# Tuning a minibinder against a rhodanese domain

A rhodanese domain-containing protein from Chloroflexota offers a binder a chemically mixed site, with aromatic and aliphatic side chains among polar groups and lysines. Covering the nonpolar parts releases water, but any polar group buried along the way needs a new partner.

The target sequence is MYTNISPTWLSYLIANSKHFILVDIRDDIDRNINYIKSSYHIKASEITKELKQLTSCKKTKIIIYDSCNDHSPIAATILLKTGYHNISILEGGLKQWLSEQYPVETNTK

The starting 88-residue minibinder is QRLKELEEAVRALMSGANFEEQRAQAEYLEISDEALAEILEKILEYVAISRKPKMYEFEVDGFGVEVLIVIDKNGDPVIDGVNIAPAN

Backbone model:
Amino acid sequence: MYTNISPTWLSYLIANSKHFILVDIRDDIDRNINYIKSSYHIKASEITKELKQLTSCKKTKIIIYDSCNDHSPIAATILLKTGYHNISILEGGLKQWLSEQYPVETNTK
Amino acid sequence: QRLKELEEAVRALMSGANFEEQRAQAEYLEISDEALAEILEKILEYVAISRKPKMYEFEVDGFGVEVLIVIDKNGDPVIDGVNIAPAN
């Protein structure tokens, strides 16, 4: 099964350079506005195919996020069925991350 | 019985939702009661020594465990969350 992790948990992983793959599963429109530093953009419909290109190791820590996690449970379940053993979802999605004032990257003109 | 006491102690240090998720994860992974008791004992030991936010990582019975301990508004250590996964 997948787990939920807090914004505090993810912020700690980023700040301490822990080994994990962070995946933004939102559409291009959302990604072009903002995103969490170091995340790979892989839309939910492409997640199995594109994630294989990032890692051959099924035990790699993988964390996924959506805007409000509407698609995250399905994507996480698909990855678990594919054989990835360490899947987490960012609790509350990007919405909670922003509401707790954690940093994002933005595109500037 | 010992496991029940350890579970009550850990439950007191985290949200009910996070505790139930940790229990479900342990059941899904089929972690033995003995291994789970050892995991909970280690978590409580780390809580007792924590003075600032820190993630502790350890392995029990082939399972990797991560626990993030944070300091609440009263200055007391609490458990932000626990993740358990196969170690390799």

All structures and binding effects here are computed with a model, not measured. Each design makes two swaps in the binder and is compared with the baseline, the best design so far.

## Design 1

The binder gets leucine in place of Gln25, which rests on target Thr3, and glutamate in place of Met55, a strand residue covering target Trp9, Tyr12 and Leu13. As far as binding goes, the pair is predicted to be highly detrimental. No reliable complex emerges. Putting a charge on a nonpolar patch is one plausible cause.

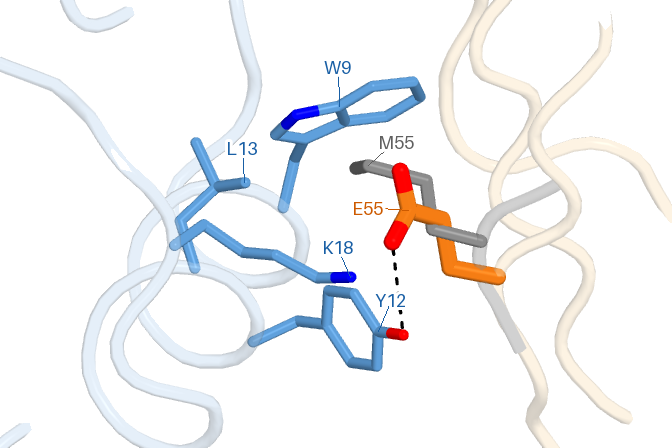
Glutamate in place of Met55 near target Trp9, Tyr12, Leu13 and Lys18, with the old side chain gray, the new one orange and target residues blue. These views use one predicted model apiece and draw its polar contacts as dashes; only those that persist from model to model count as bonds in the text.

## Design 2

This design has tyrosine in place of Gln25, the contact for target Thr3, and glutamate in place of Pro53, a loop residue grazing target Tyr12. Predicted affinity turns out lower. The new residues lie against target Met1 and Tyr12 respectively, but binder Glu21 loses its hold on target Thr3 and Asn4, perhaps because the bulky ring shifts their shared helix.

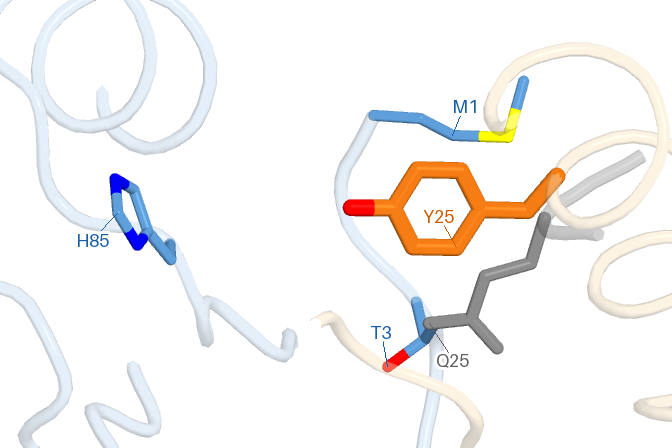
Tyrosine in place of Gln25, with target Met1, Thr3 and His85.

## Design 3

Next come leucine in place of Pro53, at the edge of target Tyr12, and glycine in place of Glu57, which forms a salt bridge with target Lys18. In the model, the swaps leave binding about as it is, and neither is kept. Leu53 settles on Tyr12, binder Gln25 gains a hydrogen bond to the target's Met1 backbone, and the salt bridge disappears. Gains and losses may cancel.

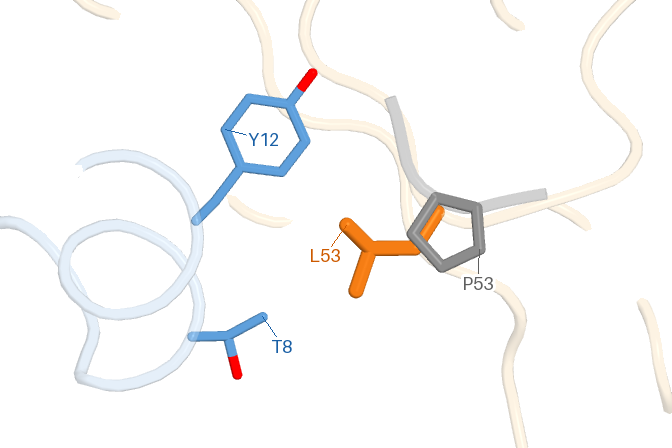
Leucine in place of Pro53, with target Thr8 and Tyr12.

## Design 4

Valine goes in place of Tyr28, a helix residue on target Met1, and tryptophan in place of Glu66, a strand residue touching target Trp9 and pairing with target Lys61. Per the model, this probably impairs recognition severely. The binder finds no convincing position. Valine has less reach and tryptophan cannot form a salt bridge, so either could be responsible.

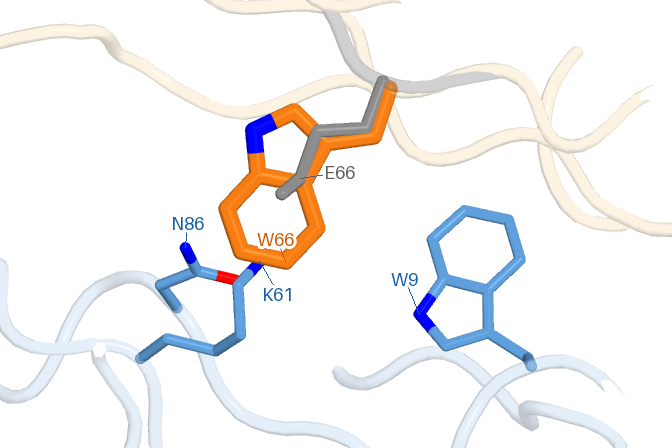
Tryptophan in place of Glu66, overlaid on the baseline pose with target Trp9, Lys61 and Asn86.

## Design 5

Here glutamine stands in place of Lys54, which brushes target Tyr12, and leucine in place of Glu57, the partner of target Lys18. For binding, the computed effect is strongly detrimental. Leu57 makes no lasting contact, and binder Glu21 and Ala24 slip off target Asn4 and Met1. Design 3 tolerates losing the same salt bridge, so that alone is an unlikely explanation.

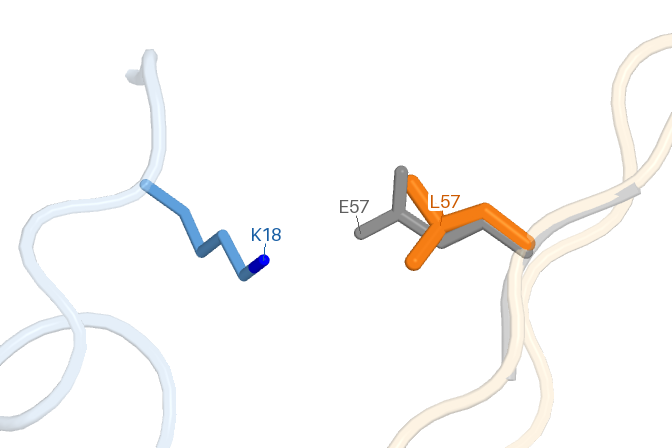
Leucine in place of Glu57, with target Lys18.

## Design 6

The swaps are serine in place of Gln1, at the binder's tip, and phenylalanine in place of Leu36, in its third helix. Neither original residue touches the target steadily. Predicted affinity comes out higher, and this becomes the baseline.

The new residues also stay off the target. Binder Gln25 trades packing on target Thr3 for a hydrogen bond to the Met1 backbone, and binder Glu21 loosens. A small adjustment of the fold is possible, but the contacts do not explain the gain.

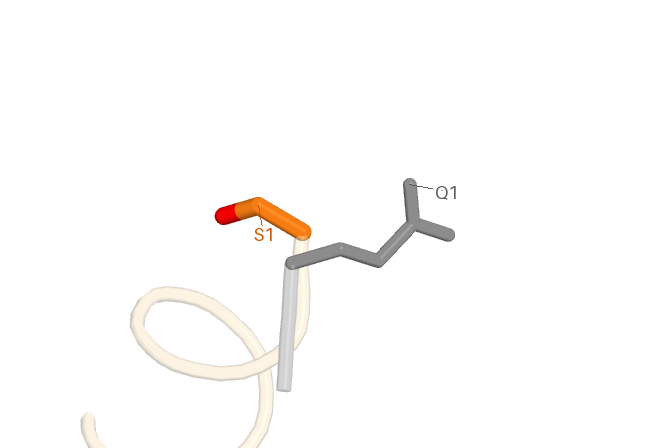
Serine in place of Gln1, with no target residue close enough to be drawn.

## Design 7

The binder takes glycine in place of Lys54, beside target Tyr12, and glutamate in place of Met55, over target Trp9, Tyr12 and Leu13. These swaps are expected to weaken binding. Glu55 hydrogen-bonds to Trp9 and takes over target Lys18 from binder Glu57, but gives up Leu13. The polar bonds may not repay the lost nonpolar cover, and glycine may loosen the strand.

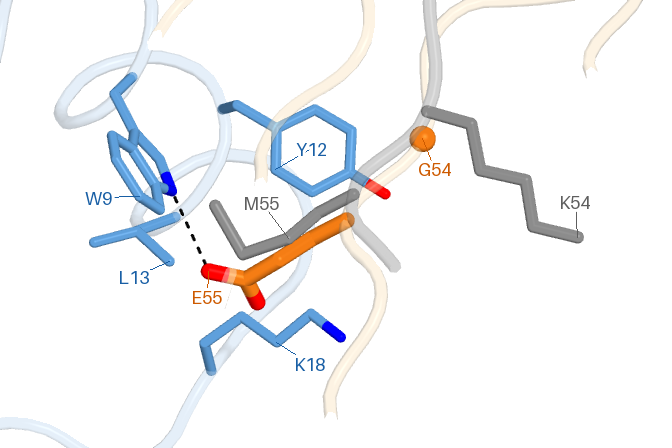
Glutamate in place of Met55 and glycine in place of Lys54, with target Trp9, Tyr12, Leu13 and Lys18.

## Design 8

Tryptophan goes in place of both Met55, on the target's nonpolar patch, and Glu66, which pairs with target Lys61. The model suggests that recognition suffers badly, and it gives no dependable pose. Two large rings may crowd the space around target Trp9, besides removing a salt bridge.

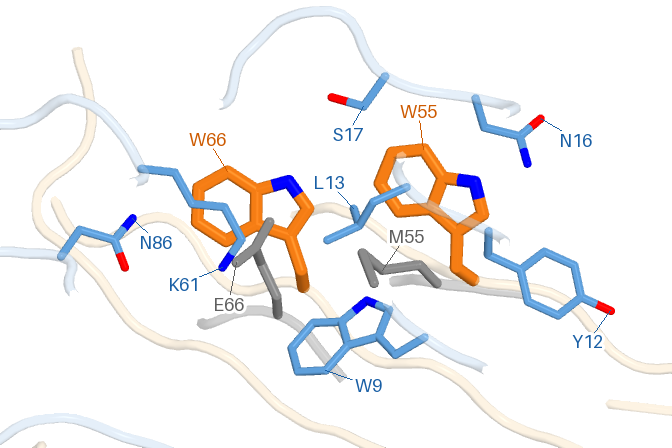
Tryptophan in place of Met55 and Glu66, with target residues including Trp9, Tyr12, Leu13 and Lys61.

## Design 9

This design carries leucine in place of Met55, which spans target Trp9, Tyr12 and Leu13, and arginine in place of the binder's terminal Asn88, lightly touching target Lys59 and His85. The predicted effect on binding is detrimental. Leu55 keeps both aromatic contacts but misses Leu13, suggesting that reach matters as well as hydrophobicity. Arg88 only skims the like-charged Lys59.

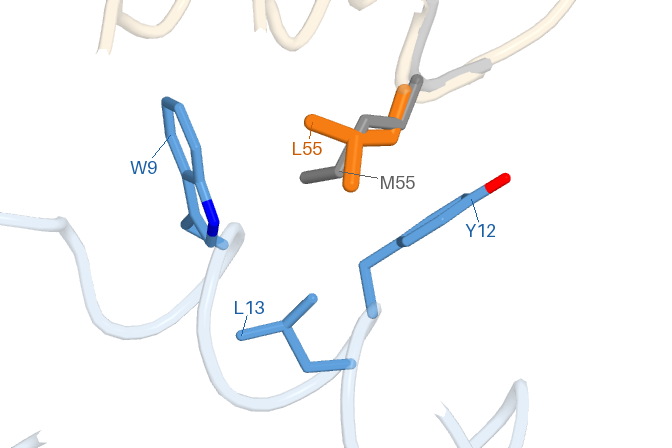
Leucine in place of Met55, with target Trp9, Tyr12 and Leu13.

## Design 10

Isoleucine stands in place of Met55, on the same patch, and proline in place of Ala85, a strand residue against target Asn86. Modelled affinity turns out far lower, with no trustworthy complex. Isoleucine branches close to the backbone and may fit poorly, while proline removes a backbone hydrogen-bond donor and could distort its strand.

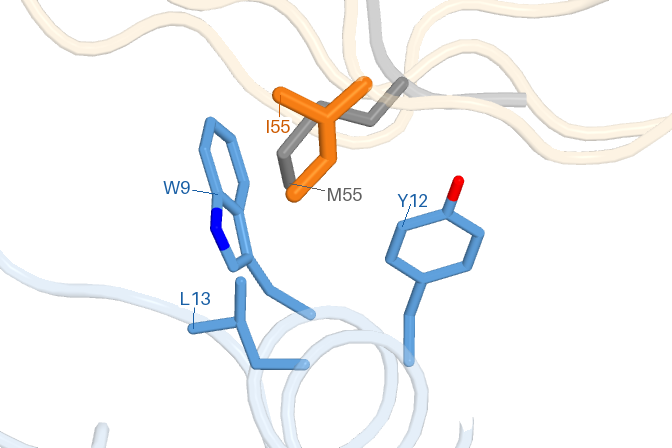
Isoleucine in place of Met55, with target Trp9, Tyr12 and Leu13.

## Design 11

The swaps are tyrosine in place of Glu66, the partner of target Lys61, and serine in place of Asn83, a strand residue hydrogen-bonded to target Thr3 and Asn86. Together they greatly weaken predicted binding. The model cannot place the binder with confidence. Tyrosine lacks the charge, and serine is probably too short to bridge two partners.

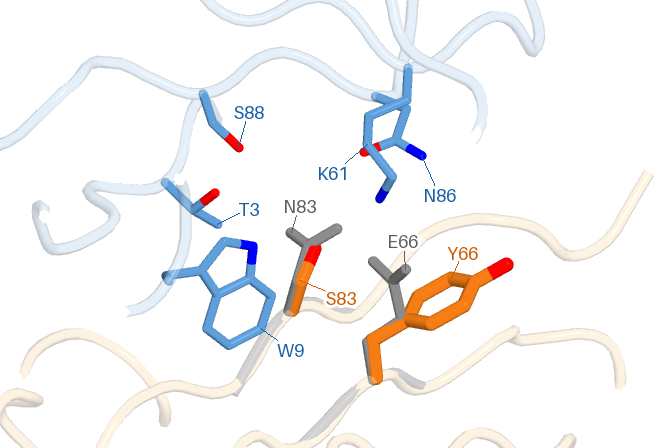
Tyrosine in place of Glu66 and serine in place of Asn83, overlaid on the baseline pose with target Thr3, Trp9, Lys61, Asn86 and Ser88.

## Design 12

Valine goes in place of Lys54, which grazes target Tyr12, and leucine in place of Met55, over target Trp9, Tyr12 and Leu13. Per the model, this probably impairs recognition. Leu55 again misses Leu13, and binder Glu57 parts from target Lys18. A similar result with a different companion swap points toward the leucine, without proving it.

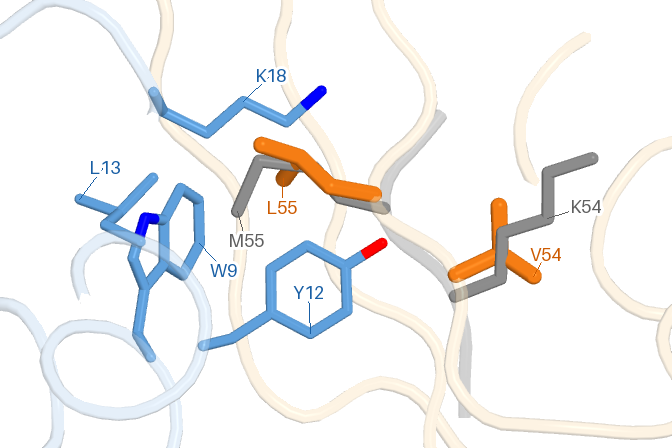
Leucine in place of Met55 and valine in place of Lys54, with target Trp9, Tyr12, Leu13 and Lys18.

## Design 13

The binder gets glutamine in place of Glu57, which pairs with target Lys18, and glutamate in place of Asp80, a strand residue bonded to target Ser6 and resting on Thr8. As far as binding goes, the prediction is sharply unfavorable. Gln57 loses the salt bridge, while Glu80 keeps both contacts. These modest changes do not account for so large a drop.

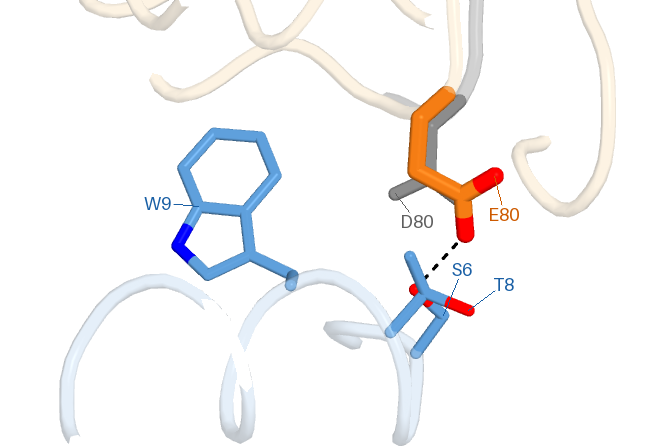
Glutamate in place of Asp80, with target Ser6, Thr8 and Trp9.

## Design 14

Isoleucine stands in place of Ala24, a helix residue just reaching target Met1, and valine in place of Glu66, next to target Trp9 and Lys61. Computed affinity ends up much lower, and the pose is unresolved. Trouble with a small replacement for Glu66, as with large ones, suggests that charge matters, though Ile24 could also crowd Met1.

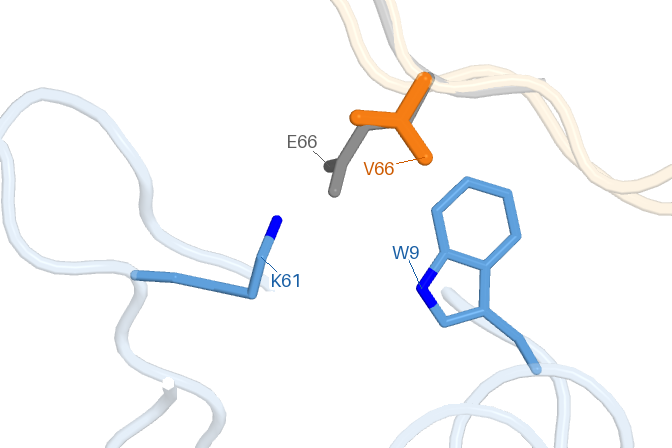
Valine in place of Glu66, overlaid on the baseline pose with target Trp9 and Lys61.

## Design 15

This design has lysine in place of Gln25, which is bonded to the target's Met1 backbone, and phenylalanine in place of Leu68, a strand residue on target Thr8, Trp9 and Tyr12. The swaps are predicted to strengthen binding, and both join the baseline.

Lys25 keeps the Met1 bond and adds one to target Thr3. Phe68 meets the same residues as leucine, plausibly with a broader face for the two aromatic rings. Either swap could supply the gain. Binder Met55 now packs against target Lys18 as the Glu57 salt bridge lapses, and binder Glu66 and Asn83 leave Trp9.

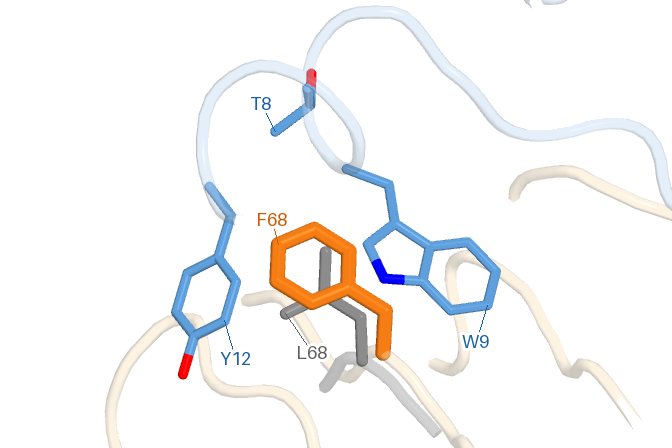
Phenylalanine in place of Leu68, with target Thr8, Trp9 and Tyr12.

## Design 16

Isoleucine goes in place of Glu21, now only skimming target Met1 and Asn4, and phenylalanine in place of Asn83, bonded to target Thr3 and Asn86. Recognition, per the model, is probably much impaired. Phe83 touches both partners but cannot hydrogen-bond to them, and Ile21 makes little contact. Binder Lys25 loses its Thr3 bond, and binder Ala85 and Pro86 lift away, suggesting that the ring disrupts this polar region.

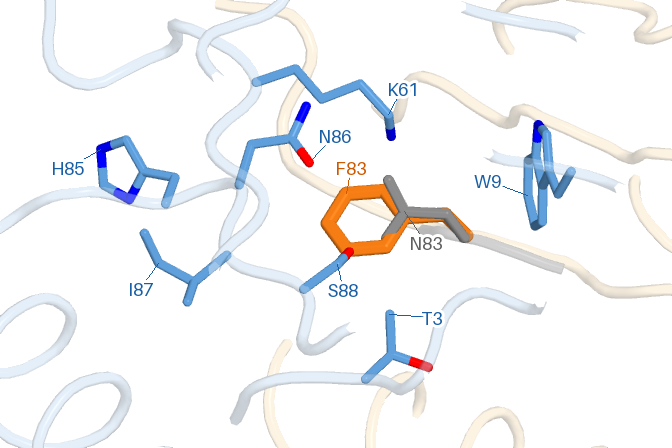
Phenylalanine in place of Asn83, with target residues including Thr3, Trp9, His85 and Asn86.

## Design 17

The binder takes leucine in place of Tyr28, on target Met1, and arginine in place of Ala85, on target Asn86. In the model, this is detrimental to binding. Both contacts persist and binder Gln22 gains a bond to target Thr3, but binder Ala24 leaves Met1 and binder Met55 leaves target Lys18. The fit may be slightly looser, though the cause is unclear.

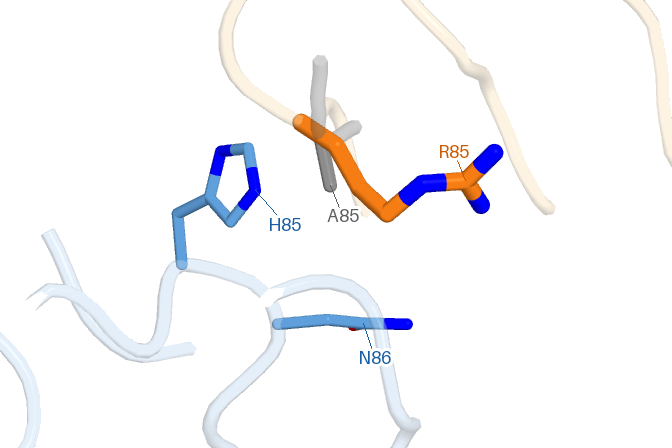
Arginine in place of Ala85, with target His85 and Asn86.

## Design 18

Tyrosine stands in place of Glu66, paired with target Lys61, and arginine in place of Gly81, a strand residue close to target Trp9. Predicted affinity turns out far lower, with no credible pose. The salt bridge is again impossible, and arginine may lack room where glycine sits.

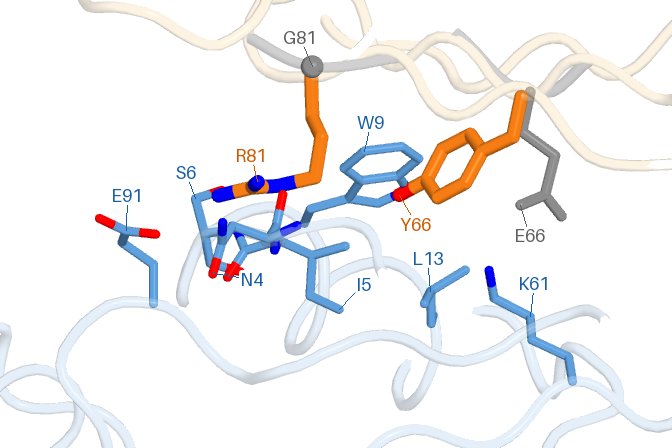
Tyrosine in place of Glu66 and arginine in place of Gly81, overlaid on the baseline pose with target residues including Ser6, Trp9, Leu13 and Lys61.

## What this target wants from a binder

Design 15 is the best overall, carrying Ser1, Lys25, Phe36 and Phe68. It is predicted to bind far better than the start, through a confidently modelled interface.

Its sequence is SRLKELEEAVRALMSGANFEEQRAKAEYLEISDEAFAEILEKILEYVAISRKPKMYEFEVDGFGVEVFIVIDKNGDPVIDGVNIAPAN

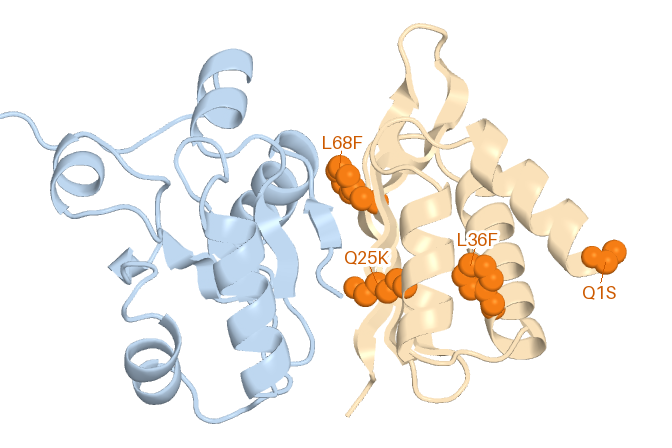
The final complex, with the target pale blue, the binder pale orange and side chains that differ from the start as orange spheres.

The predictions favor well-fitted nonpolar cover for the target's Trp9, Tyr12 and Leu13. At binder position 55, that means long, flexible methionine, whose backbone also bonds to Tyr12. Every design with a branched, charged or aromatic replacement fares worse. Position 68 accommodates an aromatic ring.

Around this patch, they favor specific polar partners: binder Glu66 for target Lys61, binder Asn83 for target Thr3 and Asn86, and binder Asp80 for target Ser6. On the binder's helix, a long hydrogen-bond donor at position 25 reaches target Met1 and Thr3, while Ala24 and Tyr28 pack around Met1. Binder Ala85 and Pro86 cover target Asn86 and His85. The salt bridge to target Lys18 appears dispensable.

The modelled outcomes argue against removing the charge at binder position 66, changing the amide at 83, or adding bulk at 24, 81 and 85. Because every swap comes with a companion, the repeated patterns at positions 55 and 66 are the firmest guides.